Mutations in a nanobody designed against a Rhodanobacteraceae diguanylate cyclase

The starting design is a 120-residue nanobody (VHH) whose binding loops lie along a helix of its target, a diguanylate cyclase from Rhodanobacteraceae. All structures and binding outcomes described here come from computation, and none has been measured. Residues are numbered sequentially along each chain, without an antibody numbering scheme.

Target sequence: MADHRDLGGSVFVAELERAQAEATTLRSPLSLLVIDIDHFKQINDQHGHAIGDRCLIGFSEQLRHVFAGLGELPARLGGEEFAVLLPGHREAQATLRAEAFRVGLAAAAVVPELPELRIRVSIGVAEFTPERHTGNDAFLIEADRALYRAKYEGRDRVCPASMSRT

Starting design: DVQLVESGGGLVQPGGSLRLSCAASGDISRFSLMGWYRQAPGKQRELVATISYRGFTDYADSVKGRFTISRDNAKNTVYLQMNSLRPEDTAVYYCNAVEFTGPGEEEDYWGQGTLVTVSS

A model of the two together, with the target as the first chain:
């Protein structure tokens, strides 16, 4: 079957539902990253929308390159908003992957003609828990709250959802 | 301090519709999560619907397909559109908002509630 590694939102929602069902049946780990590009409006304001669009393309390519494992699914949810589905990952493993991506992105020139333009991201991480994630999008909401915390606490960081639950 | 004021409740026949509104005294973009809960007489308060900062929504199984939560940041208002109402939906409906107040700290804000009665 064709790999669903495109960044389309409708494919992501369908795969998210399938992955949650599979994780429930197999009792296997599943994690989710939700990602925002920090200060993307400022990139557009300073460099214009053409460069901003180039940033989104370069970012998407980096995301697909880094998250290319079996069953891993990067997706663009809209604007500068992205997600990555990570089967086989508990929260701690997913957090390490997210940190490695964040650090690597900051070191990369995603727009080659502007090598000094570095992209920072805020990332929320959640692990699927069938007991708490009984609604269609409860899993997404938990990851989104973790992302909001990353932005609230200063951006350019990864926040796991468990940070809020102790 | 944040105040949440619910409105739009009332008496409606089975199969009817109502739209609840929750007006916030401040900018709702400050909340990581908003939602609607309900409490029927003699029962515990239960979650009905939530909406995240980025607009992801989730619903209790009992209302899925019939209720829709939405938000309007310009009006600082969250809505609950309730269609195909049933007598079992009779309850006081409460708006809830969650705000981060510090590292590892969250605060819940609640409205006073609006009564929905579904009766023939």
């Amino acid at each position: 079957m064709a790999d669903h590694r495109d960044l389309g939102g409708s494919v992501f929602v369908a795969e998210l539902e399938r992955a949650q069902a599979e994780a429930t049946t197999l009792r296997s780990p599943l994690s989710l990253l939700v990602i925002d590009i920090d200060h993307f409006k400022q990139i557009n304001d300073q460099h214009g929308h053409a460069i901003g669009d180039r940033c989104l393309i370069g970012f998407s390519e980096q995301l697909r390159h880094v998250f290319a494992g079996l069953g891993e699914l990067p997706a663009r949810l809209g604007g500068e908003e992205f997600a990555v589905l990570l089967p086989g990952h508990r929260e701690a493993q997913a957090t390490l992957r997210a940190e490695a991506f964040r650090v690597g992105l900051a070191a990369a020139a995603v727009v080659p003609e502007l090598p000094e333009l570095r992209i920072r991201v805020s990332i929320g991480v959640a692990e699927f828990t069938p007991e708490r994630h009984t609604g269609n999008d409860a899993f997404l909401i938990e990851a989104d709250r973790a992302l909001y915390r990353a932005k609230y606490e200063g951006r350019d960081r990864v926040c796991p959802a468990s940070m809020s639950r102790t | 301090d944040v105040q949440l004021v619910e409105s739009g409740g009332g008496l409606v026949q089975p199969g009817g519709s109502l739209r609840l509104s929750c007006a916030a005294s401040g900018d709702i973009s400050r909340f990581s999560l908003m939602g609607w809960y309900r409490q029927a007489p003699g029962k515990q308060r239960e979650l009905v619907a939530t909406i995240s900062y980025r607009g992801f929504t989730d619903y209790a199984d009992s209302v899925k397909g019939r209720f829709t939560i939405s938000r309007d940041n310009a009006k600082n208002t969250v809505y609950l559109q309730m269609n195909s109402l049933r007598p079992e939906d009779t309850a006081v409906y409460y708006c809830n908002a969650v705000e981060f107040t510090g590292p590892g700290e969250e605060e819940d804000y609640w409205g006073q509630g609006t009564l929905v009665t579904v009766s023939s």

In CDR1, the backbones of Ser29 and Arg30 hydrogen-bond to target Tyr148, Ser32 rests against that tyrosine, and Leu33 meets target Arg145. CDR2 surrounds target Asp144, with Arg54 also reaching acidic residues on neighbouring strands. In CDR3, Phe100 lies against target Tyr148, Arg149 and Tyr152, while Glu106 forms a salt bridge with target Arg145. Each round mutates the best design so far, called the incumbent, and is judged against it.

Round 1 changes serine 52 to phenylalanine and arginine 54 to valine, both in CDR2, and the predicted outlook for binding is negative. Ser52 ordinarily sits against target Ile141 and hydrogen-bonds to Asp144, while Arg54 forms salt bridges with target Asp36, Glu81 and Asp144. The variant cannot be placed reliably on the target. Neither new side chain can supply those polar interactions, a plausible cause, although the two effects cannot be separated. The starting design stays.

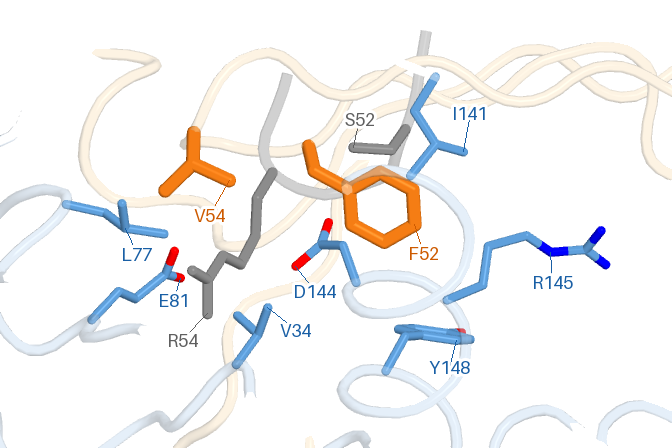
Serine 52 to phenylalanine and arginine 54 to valine near target Glu81, Ile141 and Asp144, with old side chains in gray, new ones in orange and target residues in blue. Only one of the repeated predictions is pictured each time, with dashes for its possible hydrogen bonds; a bond that most other predictions lack is treated as absent in the text.

Round 2, threonine 101 to valine in CDR3, is classed as neutral for predicted affinity. Both side chains only graze target Tyr152, so exchanging a hydroxyl for a methyl group probably alters little at the interface. Thr101 is retained.

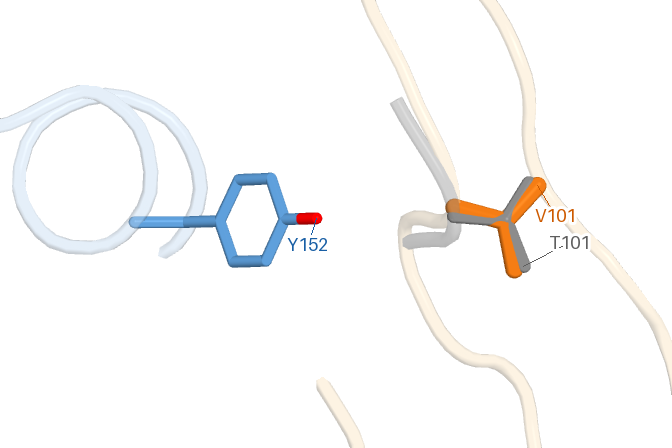
Threonine 101 to valine beside target Tyr152.

Round 3 combines serine 52 to lysine with aspartate 58 to methionine, and the variant shows reduced predicted binding. In the incumbent, Ser52 lies against target Ile141 and Asp144, and Asp58, further along CDR2, against target Asp137 and Ala138. The variant has no dependable binding pose. Lysine might seem suited to Asp144, but it may be too long for the space that serine occupies. Neither mutation is kept.

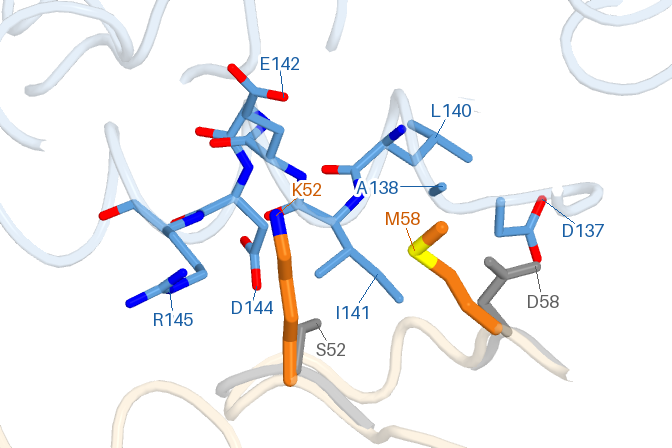
Serine 52 to lysine and aspartate 58 to methionine, with the variant overlaid on the earlier pose near target Asp137, Ala138, Ile141 and Asp144.

After round 4, threonine 57 to arginine in CDR2, the binder is expected to bind about as before. Like threonine, the arginine only brushes target Asp137 and Ile141, and its charge finds no salt bridge. Neighbouring Phe56 adds contact with target Ile141 to no evident benefit, and the incumbent stands.

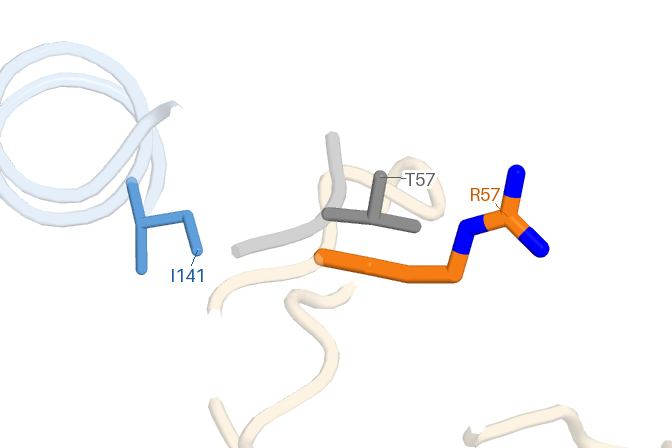
Threonine 57 to arginine near target Ile141.

Round 5 takes serine 32 to tryptophan in CDR1, and the prediction is far better. Serine touches only target Tyr148, whereas tryptophan lies against both Tyr148 and Arg145. Its broad indole ring suits an aromatic neighbour and the long arginine side chain, and probably covers surface that serine leaves open. Binder Tyr53 also gains contact with target Asp144. The advantage holds although Leu33 leaves target Arg145, Ser52 leaves Ile141, and Arg54 loses its backbone hydrogen bond to Asp144. This variant becomes the incumbent.

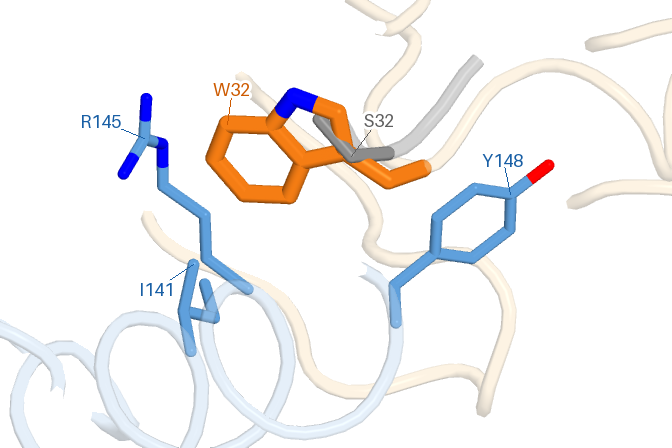
Serine 32 to tryptophan among target Ile141, Arg145 and Tyr148.

Round 6 pairs threonine 57 to lysine with phenylalanine 100 to methionine, and the computed outlook is positive. Where threonine hardly meets the target, Lys57 hydrogen-bonds to target Asp137 through its backbone, and binder Lys64 now reaches target Asn136. Met100 keeps the contacts that Phe100 makes in the incumbent, with target Arg145, Tyr148, Arg149 and Tyr152. A flexible methionine may fit these more comfortably, or CDR2 may settle better, but neither mutation can be credited alone. Both are carried forward.

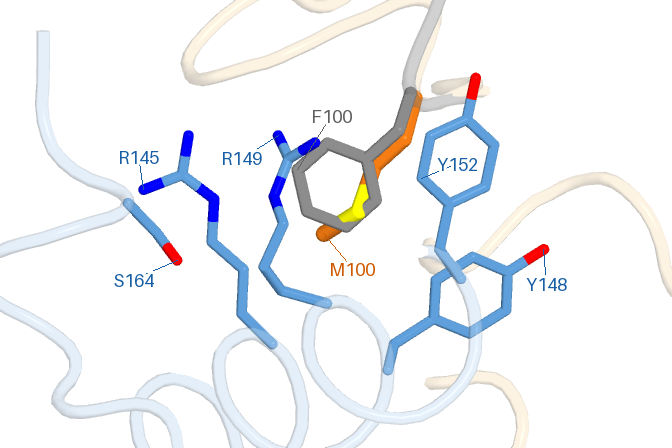
Phenylalanine 100 to methionine among target Arg145, Tyr148, Arg149 and Tyr152.

Round 7, arginine 54 to lysine, is predicted to reduce affinity. Lysine keeps the salt bridges to target Asp36 and Glu81 but loses the one to Asp144, along with the packing on Leu147, and its charge sits close to that of target Lys151. Nearby packing by binder Ser52 and Phe56 also thins, though Met100 gains a backbone hydrogen bond to target Tyr152. Charge alone appears insufficient, perhaps because arginine's wide guanidinium group spans the acidic cluster better than a single amine. Arg54 remains.

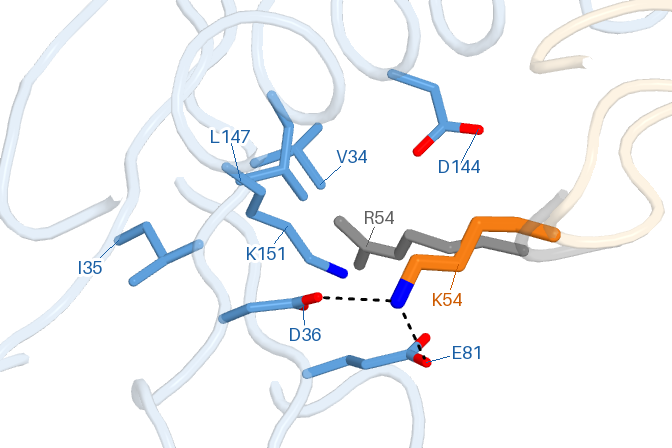
Arginine 54 to lysine among target Asp36, Glu81, Asp144, Leu147 and Lys151.

The round 8 variant, tyrosine 53 to lysine with methionine 100 to glutamine, shows greatly reduced binding in the model. Lys53 still touches target Tyr148 but, despite its charge, gives up the tyrosine's contact with Asp144. Gln100 keeps target Tyr148, Arg149 and Tyr152 but loses Arg145. Binder Ser52, Asp58 and Lys64 shed contacts too. Making both positions more polar may weaken the packing around target Tyr148, though the share of each is unknown. The pair is discarded.

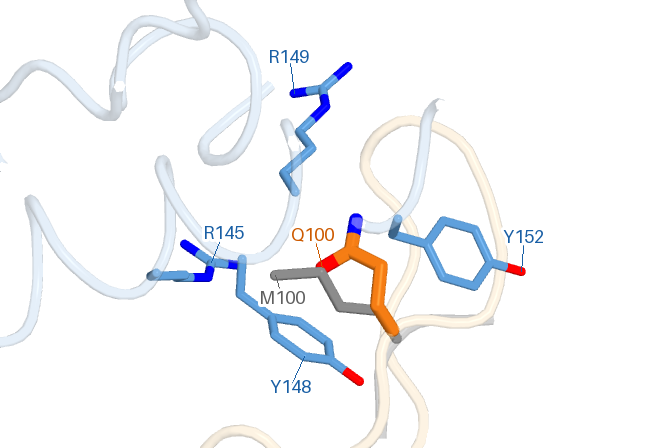
Methionine 100 to glutamine beside target Arg145, Tyr148, Arg149 and Tyr152.

After round 9, serine 29 to proline in CDR1, the binder is predicted to bind much more loosely. The backbone hydrogen bond from Ser29 to target Tyr148 disappears, and proline makes no lasting contact. Arg30 loses its own backbone bond and merely rests on that tyrosine, while Ser52 and Tyr53 lose packing on target Asp144. Proline lacks an amide hydrogen and restricts the backbone, so it probably disturbs the loop shape that holds Tyr148. Ser29 is retained.

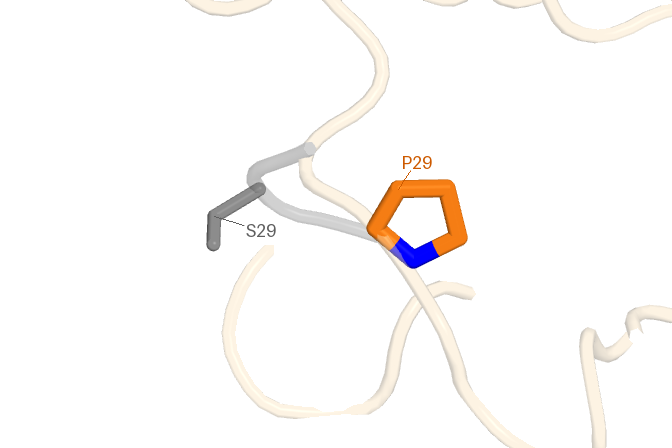
Serine 29 to proline, with the old binder overlaid on the new pose and no target residue near enough to be drawn.

Round 10 makes aspartate 58 to methionine on its own, and the computed verdict is neutral. In this incumbent, Asp58 contacts target Gly135 and Ala138 and hydrogen-bonds to the backbone of Asn136. Methionine keeps only Ala138, and binder Lys64 leaves Asn136, while Phe56 picks up target Asp137. The hydrogen bond therefore seems dispensable. This points to Lys52 as the likelier cause of the round 3 result, although the background differs. The incumbent is unchanged.

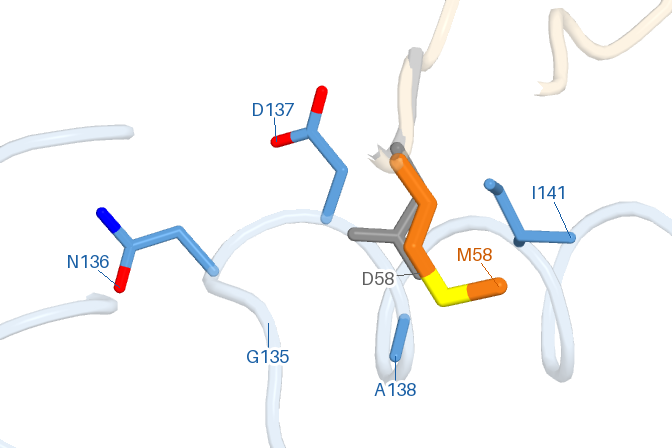
Aspartate 58 to methionine beside target Gly135, Asn136, Asp137 and Ala138.

For round 11, phenylalanine 56 to tryptophan in CDR2, the modelled outlook is positive. Phenylalanine lies against target Leu77, Leu140 and Asp144. Tryptophan keeps Leu140 and exchanges the others for Val13 and Asp137. The larger ring may cover this partly hydrophobic patch more effectively by reaching across to the helix that carries Val13. Trp56 joins the incumbent.

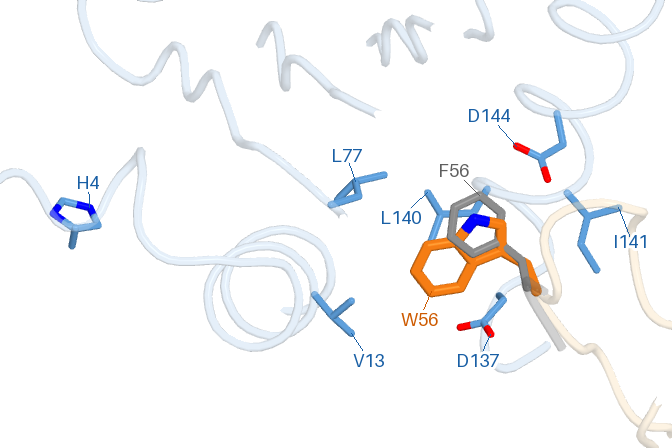
Phenylalanine 56 to tryptophan near target Val13, Leu77, Asp137, Leu140 and Asp144.

Round 12, tyrosine 53 to valine, is classed as lowering predicted affinity. Valine still meets target Tyr148 but no longer Asp144, and a new contact between binder Trp56 and Asp144 does not make up the difference. Lysine loses the same contact in round 8, suggesting that the flat tyrosine ring is well shaped to span both residues. Tyr53 stays.

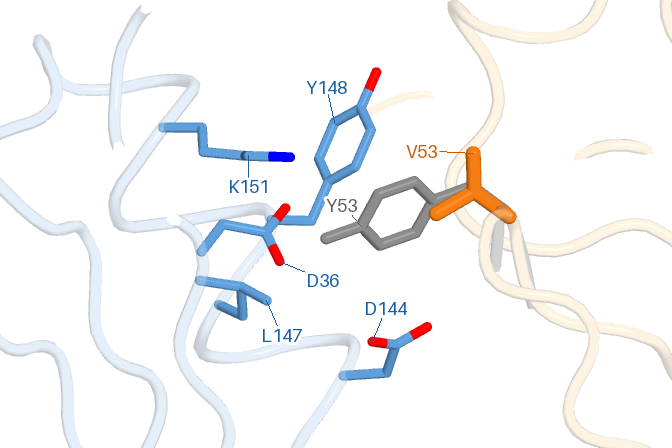
Tyrosine 53 to valine near target Asp144, Leu147 and Tyr148.

In round 13, tryptophan 56 to isoleucine gives much weaker predicted binding. Isoleucine lies against target Leu140, Ile141 and Asp144 and relinquishes Val13 and Asp137. Binder Lys57 loses its backbone hydrogen bonding to target Asp137, although Asp58 now touches that residue, and Ser52 loses packing on Asp144. Since that bonding is present with either phenylalanine or tryptophan, an aromatic ring may help position the loop in a way that a branched aliphatic group does not. Trp56 is retained.

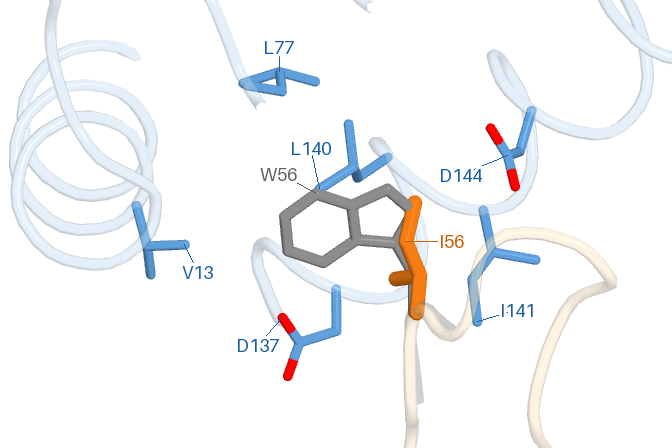
Tryptophan 56 to isoleucine near target Val13, Asp137, Leu140, Ile141 and Asp144.

After round 14, methionine 100 to tyrosine with glutamate 105 to tyrosine, both in CDR3, the binder is expected to bind more loosely. Tyr100 keeps target Tyr148, Arg149 and Tyr152 and gains a hydrogen bond to Glu153, but loses Arg145. Binder Ser29 also loses its backbone bond to Tyr148. Position 105 has no persistent contact in either form. The losses may outweigh the new bond, but an indirect effect of Tyr105 cannot be excluded. Neither mutation is adopted.

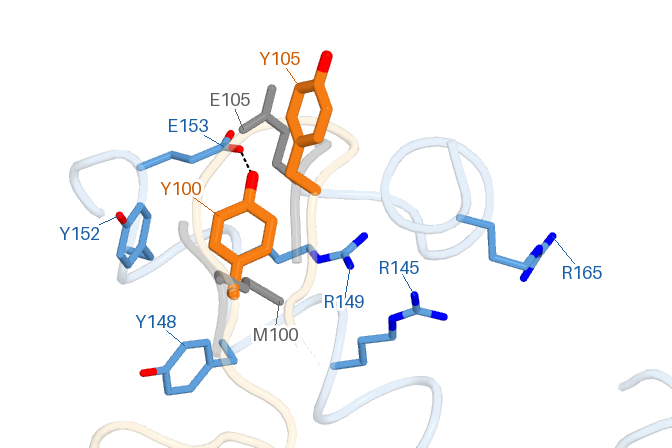
Methionine 100 to tyrosine and glutamate 105 to tyrosine, with target Arg145, Tyr148, Arg149, Tyr152 and Glu153.

Round 15, glycine 104 to arginine in CDR3, leaves predicted binding essentially the same. Glycine makes no regular contact, whereas arginine reaches Thr166 at the end of the target chain. Such a terminus is often mobile and may offer little purchase. The incumbent stands.

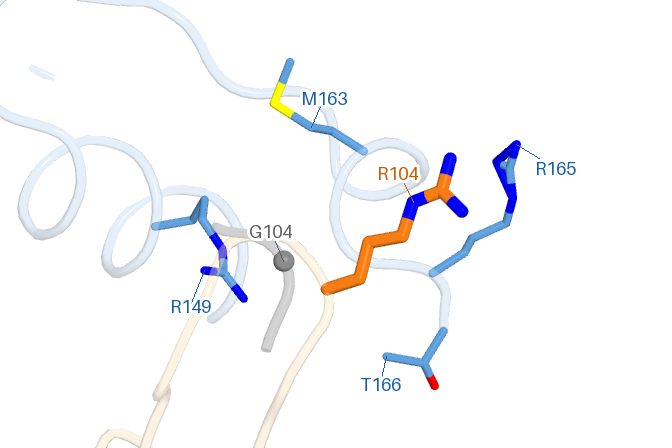
Glycine 104 to arginine near target Arg149, Met163, Arg165 and Thr166.

The best design overall emerges from round 11 and carries Trp32, Trp56, Lys57 and Met100. Its interface is modelled with confidence, and it is predicted to bind far better than the starting design.

Final design: DVQLVESGGGLVQPGGSLRLSCAASGDISRFWLMGWYRQAPGKQRELVATISYRGWKDYADSVKGRFTISRDNAKNTVYLQMNSLRPEDTAVYYCNAVEMTGPGEEEDYWGQGTLVTVSS

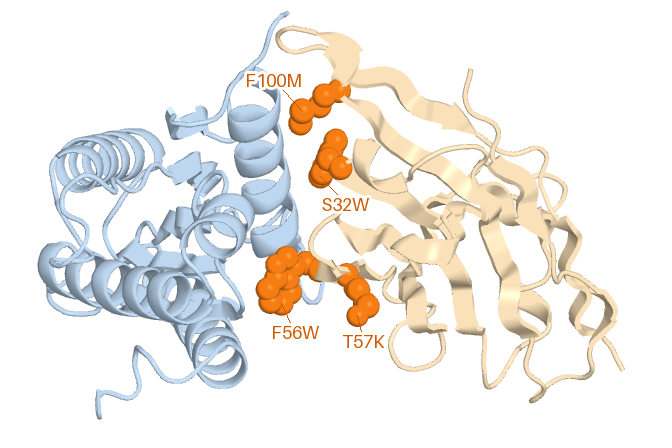
The final complex, with the target in pale blue, the binder in pale orange and side chains that differ from the start as orange spheres.

For this target, the predictions favor broad aromatic side chains along the helix from Ile141 to Tyr148. The preferred binder has tryptophan at 32 against target Ile141, Arg145 and Tyr148, tyrosine at 53 across Asp144 and Tyr148, and tryptophan at 56 against Val13, Asp137 and Leu140. It uses arginine at 54 for the acidic cluster of Asp36, Glu81 and Asp144, probably needs a small hydrogen-bonding residue at 52, and keeps the backbone at 29 and 30 bonded to Tyr148. Lys57 and Met100 are favored as a pair, and the salt bridge from Glu106 to target Arg145 is present at both start and finish, though untested.

The predictions disfavor proline at 29, valine at 53, lysine at 54 and isoleucine at 56. Bulky residues at 52 and glutamine or tyrosine at 100 are also suspect, although they appear only in paired mutations. Binder positions 58, 101 and 104 tolerate the substitutions tried, with no predicted gain.